Designing a nanobody against a SiaC family protein

The nanobody covers a mostly helical patch on its target, a SiaC family regulatory phosphoprotein domain-containing protein from Alphaproteobacteria. Two helices and the loops beyond them present a mixture of charged and hydrophobic side chains. All structures and effects on binding described here are computed, and none has been measured.

The target sequence, which may be one domain of the protein, is: MTTIFSSCGPPSDCWDVMEIISKKSNRMPGVSHDVEAGLVTINGEAYPEDVTASFEPIIESLSEILAGPEARPVEIRFELQYFNSGSSRKILEIIRLIETAPVAHKVSWVADPEDDEMIDHGNRFSRAVPDLAFAIVEEEL

The starting nanobody is: EVQLVESGGGLVQAGESLRLSCAASGSLSEYIGLGWYRQPPGKQREGVAAIVSNDRKLYAESVKGRFAISKANAKNTVYLQMNSLRPEDTAVYYCKVIDLFNSYWGQGTQVTVSS

Here is the predicted structure of the unmutated complex.
Amino acid sequence: MTTIFSSCGPPSDCWDVMEIISKKSNRMPGVSHDVEAGLVTINGEAYPEDVTASFEPIIESLSEILAGPEARPVEIRFELQYFNSGSSRKILEIIRLIETAPVAHKVSWVADPEDDEMIDHGNRFSRAVPDLAFAIVEEEL
Amino acid sequence: EVQLVESGGGLVQAGESLRLSCAASGSLSEYIGLGWYRQPPGKQREGVAAIVSNDRKLYAESVKGRFAISKANAKNTVYLQMNSLRPEDTAVYYCKVIDLFNSYWGQGTQVTVSS
Repeated sequence: MTTIFSSCGPPSDCWDVMEIISKKSNRMPGVSHDVEAGLVTINGEAYPEDVTASFEPIIESLSEILAGPEARPVEIRFELQYFNSGSSRKILEIIRLIETAPVAHKVSWVADPEDDEMIDHGNRFSRAVPDLAFAIVEEEL
Repeated sequence: EVQLVESGGGLVQAGESLRLSCAASGSLSEYIGLGWYRQPPGKQREGVAAIVSNDRKLYAESVKGRFAISKANAKNTVYLQMNSLRPEDTAVYYCKVIDLFNSYWGQGTQVTVSS
């Protein structure tokens, strides 16, 4: 994946460092890492034909972020509008990876407040990872 | 049914080393995560080290460079090598393995580091 990384100087010359980990497509979410903000965003829909192959690059890249030499707490923000059952298992695997990391990361599960099904998914995932800070965040219009 | 048995804890002086072992009753290849956690006196349990997919190793910042996690699949055993121990490493150390839906914990082994 294309990675753009730069160091920041004084505020007048500095912009947020953003890494594109995976490009958004019709069948897979986009994944980006705002290094300065400590934020990884996973946004879009997930219904790939080959679930394992499609998620492997995301899992590898997230593992590197979680294990990096300056492994600091990161917020992992899920902004998913849809995912199929095969992707649901991979999403859970990602969340379990985050929980397993020795650094105390957190997850934000962003859902439309009118999307009862997506909120229910977030609640189920939250219950599966009791050792992880996991918040369901209502999407603003 | 998964059983995990930790061993190797004890009382040591600061600067010394210990090696913890965690023997699992099942095959390690069936788990997606293997890790060590610790609970210091009067504090919440915290992560120490983990092995995740593709044998990637994760460490808490406080132990990085001093502790090393490893595994021996043939022995169904996870290890934690703890070097340059400090009094603040004093805790009950727990082994944890996870599959997709379940977490399994050992009973813990006490490590006490005196100054």

Numbering is sequential along each chain and follows no antibody scheme. In the starting model, CDR2 lies against the target's E60 to A67 stretch and reaches its L97 and T100 to P102, while CDR3 gathers around the target's R96. Each mutant is compared with the parent sequence, meaning the best design so far.

N54S, in CDR2, scores below the parent sequence. The asparagine hydrogen bonds to the target's E56 and E60, whereas the mutant has no reliable bound model. Serine can also donate a hydrogen bond, but it may be too short to reach these carboxylates.

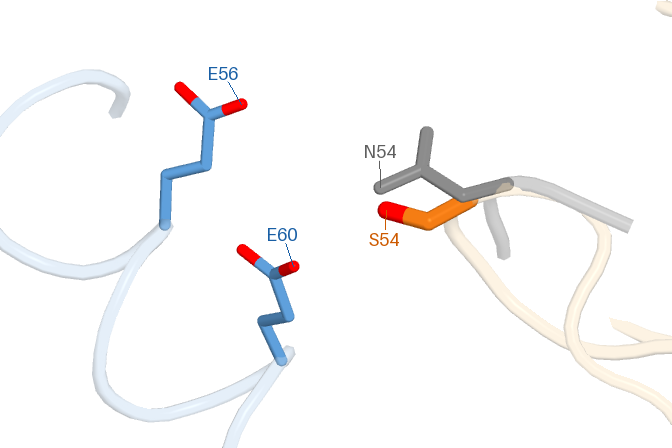
N54S beside the target's E56 and E60, with the old side chain gray, the new one orange and target residues blue, as in all the close-ups. Each close-up shows one of several predicted models, with close polar atoms joined by dashes; the description keeps to bonds found in a majority of the models.

I32P, in CDR1, is predicted to be very damaging. The isoleucine only grazes the target's E93 and R96, and with proline the complex cannot be modelled convincingly. So little contact hardly explains the loss; proline's restricted backbone may distort the loop.

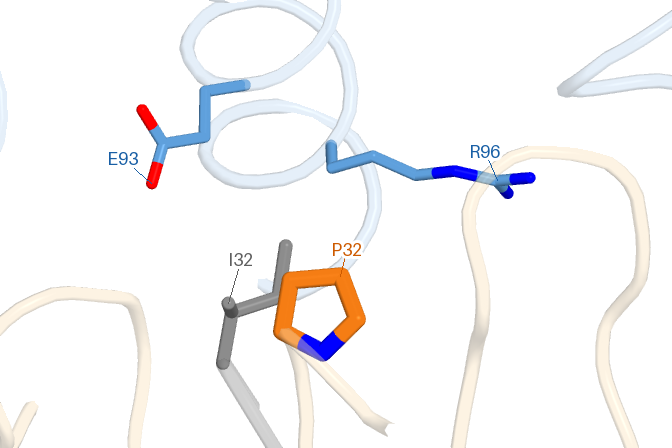
I32P with the target's E93 and R96.

L100P, in CDR3, scores far below the parent sequence. The leucine rests against the target's R89, L92 and E93, and its backbone hydrogen bonds to the target's R96. The mutant's placement is uncertain, plausibly because proline both shortens the hydrophobic side chain and constrains that backbone.

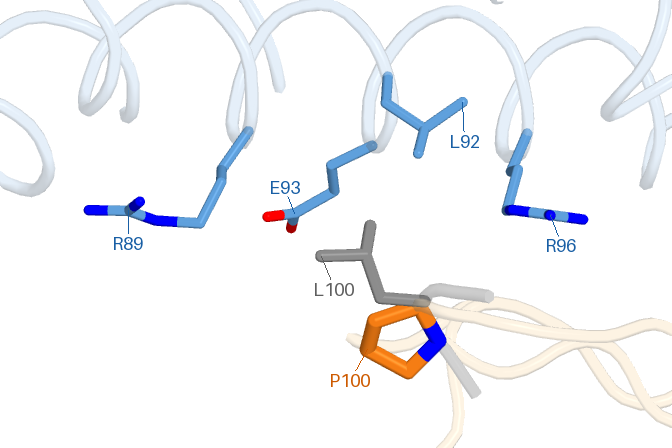
L100P among the target's R89, L92, E93 and R96.

Combining L100F and N102D in CDR3 is expected to hurt badly. Both original residues offer backbone hydrogen bonds to the target's R96, and no dependable binding mode emerges once they are replaced. An aromatic ring and a negative charge arrive together, so this mutant alone cannot assign blame.

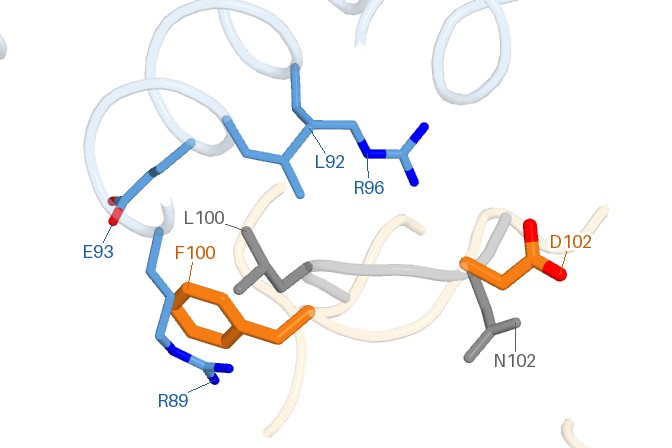
L100F and N102D laid onto the earlier design's pose, with the target's R89, L92, E93 and R96.

S103I, further along CDR3, is predicted to be severely damaging. The serine hydrogen bonds to the target's R96, while the mutant finds no clear position on the target. Isoleucine removes the hydroxyl and adds bulk, and either could matter.

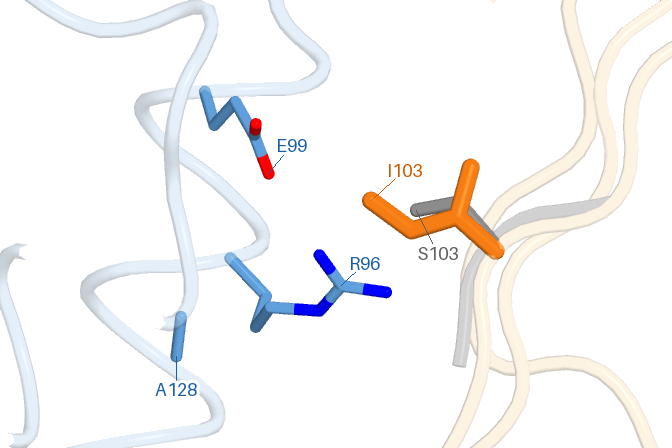
S103I laid onto the earlier design's pose, near the target's R96, E99 and A128.

S103Q scores well below the parent sequence, again without a trustworthy complex. Glutamine could in principle replace serine's hydrogen bond to the target's R96, so polarity is apparently not enough. Both replacements are larger than serine, which suggests limited room.

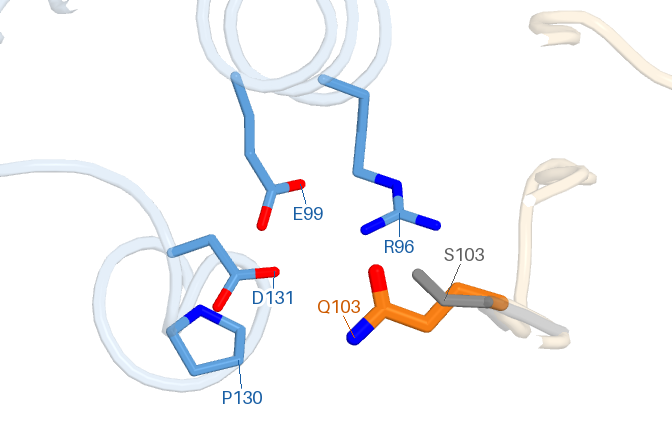
S103Q laid onto the earlier design's pose, near the target's R96, E99, P130 and D131.

The CDR2 change L58I is expected to hurt considerably. Leucine nestles against the target's A67, A101 and P102, but its isomer yields no convincing bound structure. Hydrophobicity is nearly unchanged, so I suspect shape: isoleucine branches right next to the backbone.

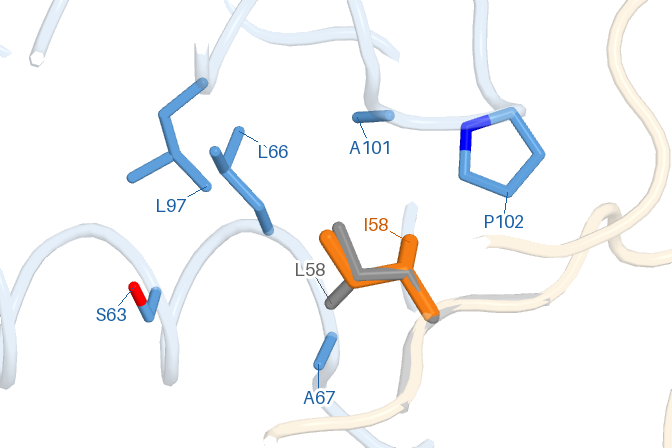
L58I laid onto the earlier design's pose, with the target's S63, L66, A67, L97, A101 and P102.

I98V together with L100F scores far below the parent sequence. In CDR3, I98 leans on the target's R96 and L100 covers its R89, L92 and E93; the mutant cannot be placed with confidence. Both unsuccessful pairs contain L100F, which casts suspicion on it without isolating it.

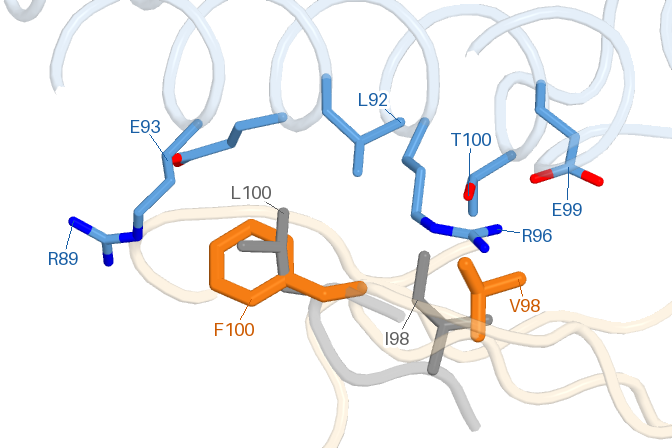
I98V and L100F with the target's R89, L92, E93, R96, E99 and T100.

R56G, in CDR2, is predicted to be highly damaging. The arginine forms salt bridges with the target's E60 and E64 and lies along its S63 and E64. Glycine offers neither charge nor a side chain for packing, which probably explains why no reliable complex results.

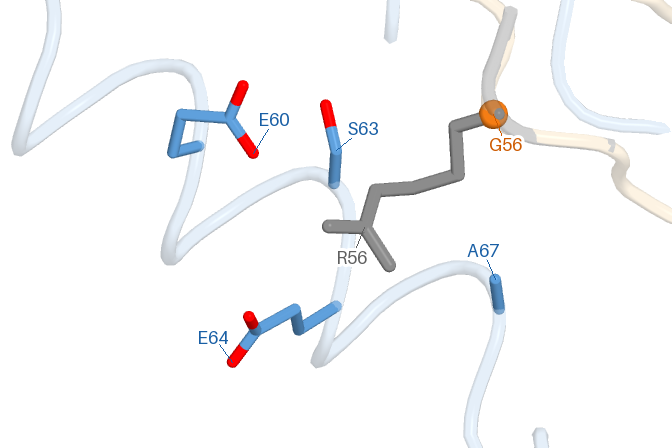
R56G laid onto the earlier design's pose, facing the target's E60, S63, E64 and A67.

N102D alone is predicted to be tolerated, scoring about level with the parent sequence, and is not kept. Aspartate retains the backbone hydrogen bond to the target's R96, a contact that needs no particular side chain. This points to L100F as the problem in their earlier pairing.

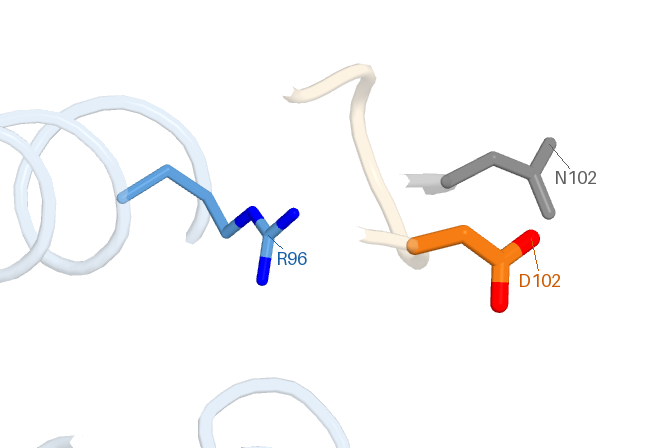
N102D beside the target's R96.

I98V alone scores far above the parent sequence and is carried forward. Valine still packs against the target's R96, but the contacts around it shift. The binder's K96 gains a salt bridge to the target's E99, and the binder's F101 gains a backbone hydrogen bond to the target's R96. Meanwhile, the binder's N102 and S103 lose their bonds to that arginine, and its R56 stops packing on the target's E64. Trimming a methyl group may let CDR3 settle more comfortably, a benefit that L100F apparently masked.

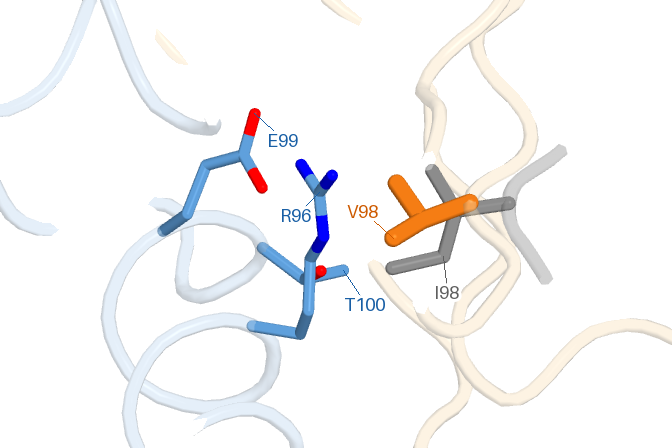
I98V with the target's R96, E99 and T100.

On this new parent sequence, the CDR3 pair F101R and N102F is expected to hurt a great deal. Arginine keeps the backbone bond to the target's R96 but loses phenylalanine's packing on the target's L92, while binder position 102 remains at the fringe of the interface. Added packing by the binder's R56 on the target's E64, and by its L58 on the target's L66, does not compensate. Repulsion from the target's arginines is plausible, though the two changes cannot be separated.

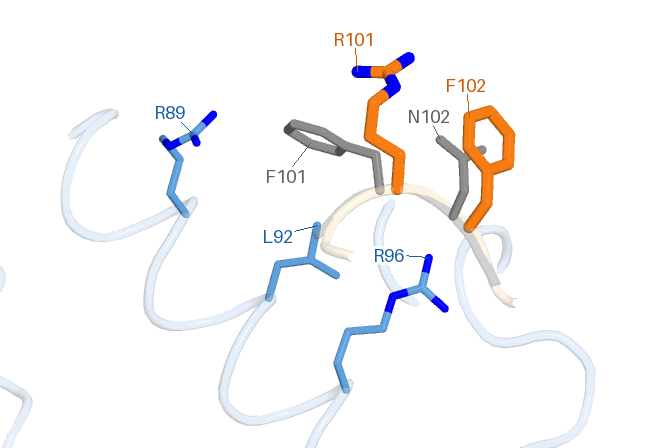
F101R and N102F near the target's R89, L92 and R96.

F101K also scores far below the parent sequence. Where phenylalanine touches the target's L92 and bonds through its backbone to the target's R96, lysine leaves the binding mode unresolved. The cause could be the missing ring or a positive charge near the target's R89 and R96.

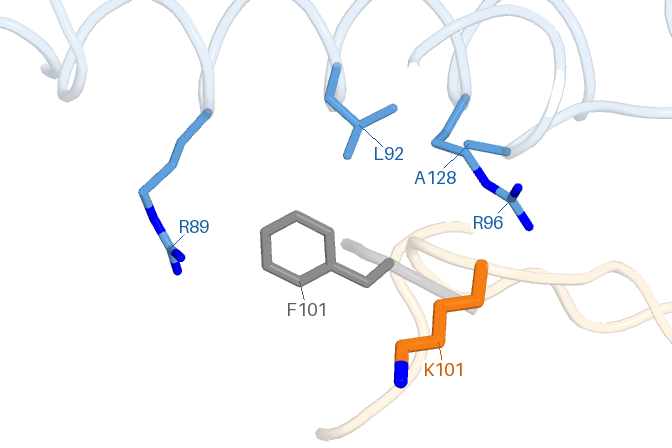
F101K with the target's R89, L92, R96 and A128.

F101E is predicted to be advantageous and joins I98V in the parent sequence. Glutamate likewise gives up packing on the target's L92 but keeps the backbone bond to its R96, and the binder's R56 regains packing on the target's E64. The ring is thus dispensable. Taken with the lysine and arginine mutants, this suggests that negative charge suits this basic patch, although no new salt bridge appears at this stage.

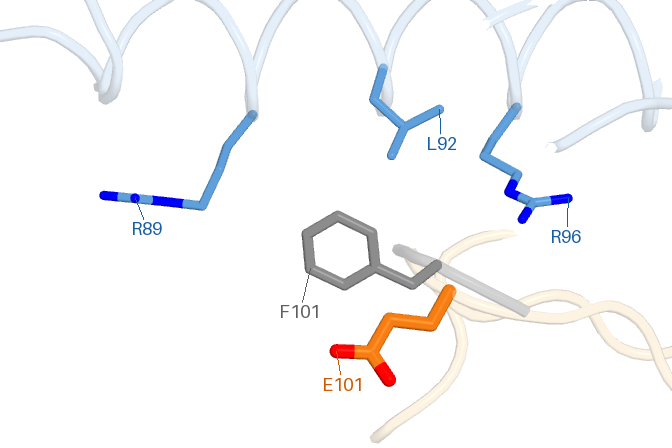
F101E with the target's R89, L92 and R96.

L34N, in CDR1, is expected to help and is kept as well. Both side chains make only glancing contact with the target's T100. Elsewhere, the binder's E30 gains a salt bridge to the target's R89, and framework residue Y37 gains a hydrogen bond to the backbone of the target's E99. The binder's V52 and L100 lose packing on the target's T100 and R89, respectively. Direct contacts at the changed position do not explain the gain, which may come from repositioned loops.

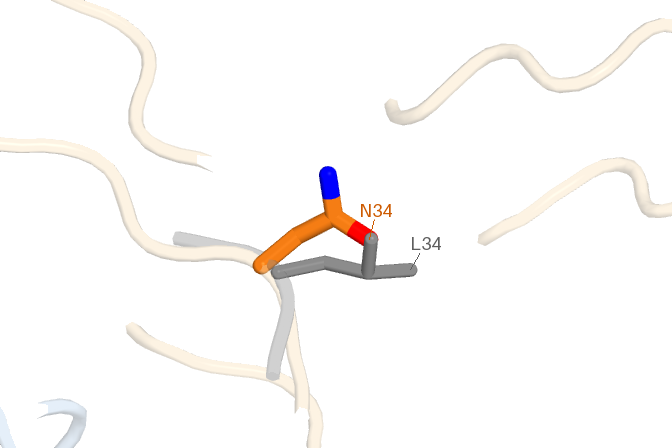
L34N, with no target residue close enough to be drawn.

L100F on its own scores far below the updated parent sequence. Leucine here packs against the target's L92 and E93 and keeps its backbone bond to the target's R96, whereas phenylalanine gives no credible complex. This supports the earlier suspicion, and the ring is probably too bulky for the site.

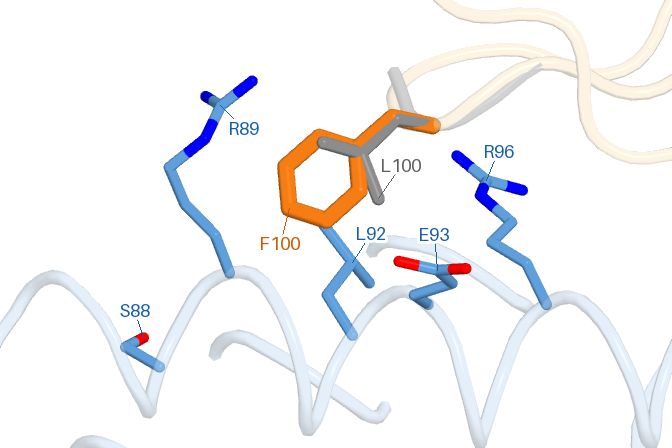
L100F laid onto the earlier design's pose, with the target's S88, R89, L92, E93 and R96.

D99Y, in CDR3, is predicted to be tolerated but brings no clear gain, so the aspartate stays. The backbone hydrogen bond to the target's R96 persists, suggesting that the side chain matters little. The binder's W105 picks up a hydrogen bond to the target's D131, while its N54 loses one to the target's E60.

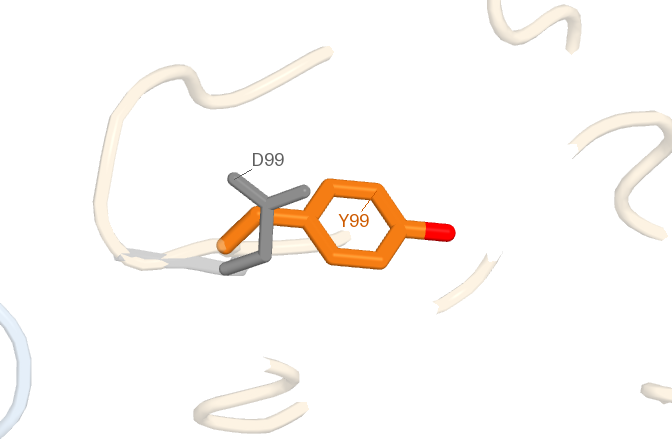
D99Y, with no target residue near enough to be drawn.

L58M in CDR2 with N102Q in CDR3 scores above the parent sequence, and both changes are retained. Methionine covers the same target residues as leucine does, L66, A67, A101 and P102, while glutamine, like asparagine, just brushes the target's R96. The binder's V98 adds packing on the target's T100. A flexible, unbranched methionine may fit where isoleucine does not, but neither change can be credited separately.

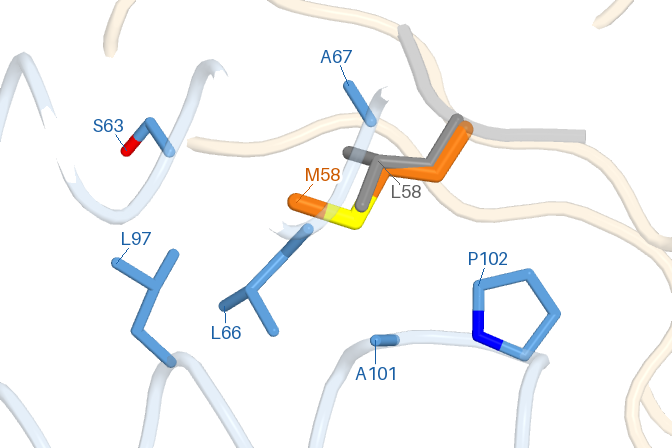
L58M with the target's S63, L66, A67, L97, A101 and P102.

The best design overall carries L34N, L58M, I98V, F101E and N102Q. It scores far above the starting nanobody and has a confidently predicted interface. In its model, the binder's E101 joins E30 in forming salt bridges with the target's R89, although E30 also sits near the like charge of the target's E93. The binder's S103 now hydrogen bonds to the target's R96 and E99.

Its sequence is: EVQLVESGGGLVQAGESLRLSCAASGSLSEYIGNGWYRQPPGKQREGVAAIVSNDRKMYAESVKGRFAISKANAKNTVYLQMNSLRPEDTAVYYCKVVDLEQSYWGQGTQVTVSS

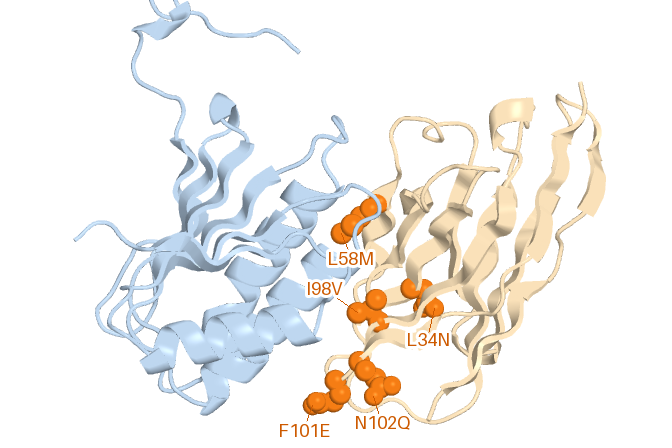
The whole final complex, with the target pale blue, the binder pale orange and side chains that differ from the start as orange spheres.

For this target, the predictions favor a CDR3 that wraps the target's R96 in backbone hydrogen bonds from binder positions 99 to 101, with a compact valine at 98, leucine at 100 and a small serine at 103. They also favor complementary charges: the binder's E101 and E30 toward the target's R89, its K96 toward the target's E99, and its R56, supported by the amide of N54, toward the acidic patch around the target's E60 and E64. The hydrophobic surface at the target's L66, A67, A101 and P102 suits leucine or methionine at binder position 58. Away from the main contacts, asparagine is preferred to leucine at binder position 34, and the side chains at 99 and 102 appear more forgiving.

The binder changes predicted to be worth avoiding are proline at 32 or 100, phenylalanine at 100, positive charge at 101, larger side chains at 103, isoleucine at 58, and shortening the side chains at 54 or 56.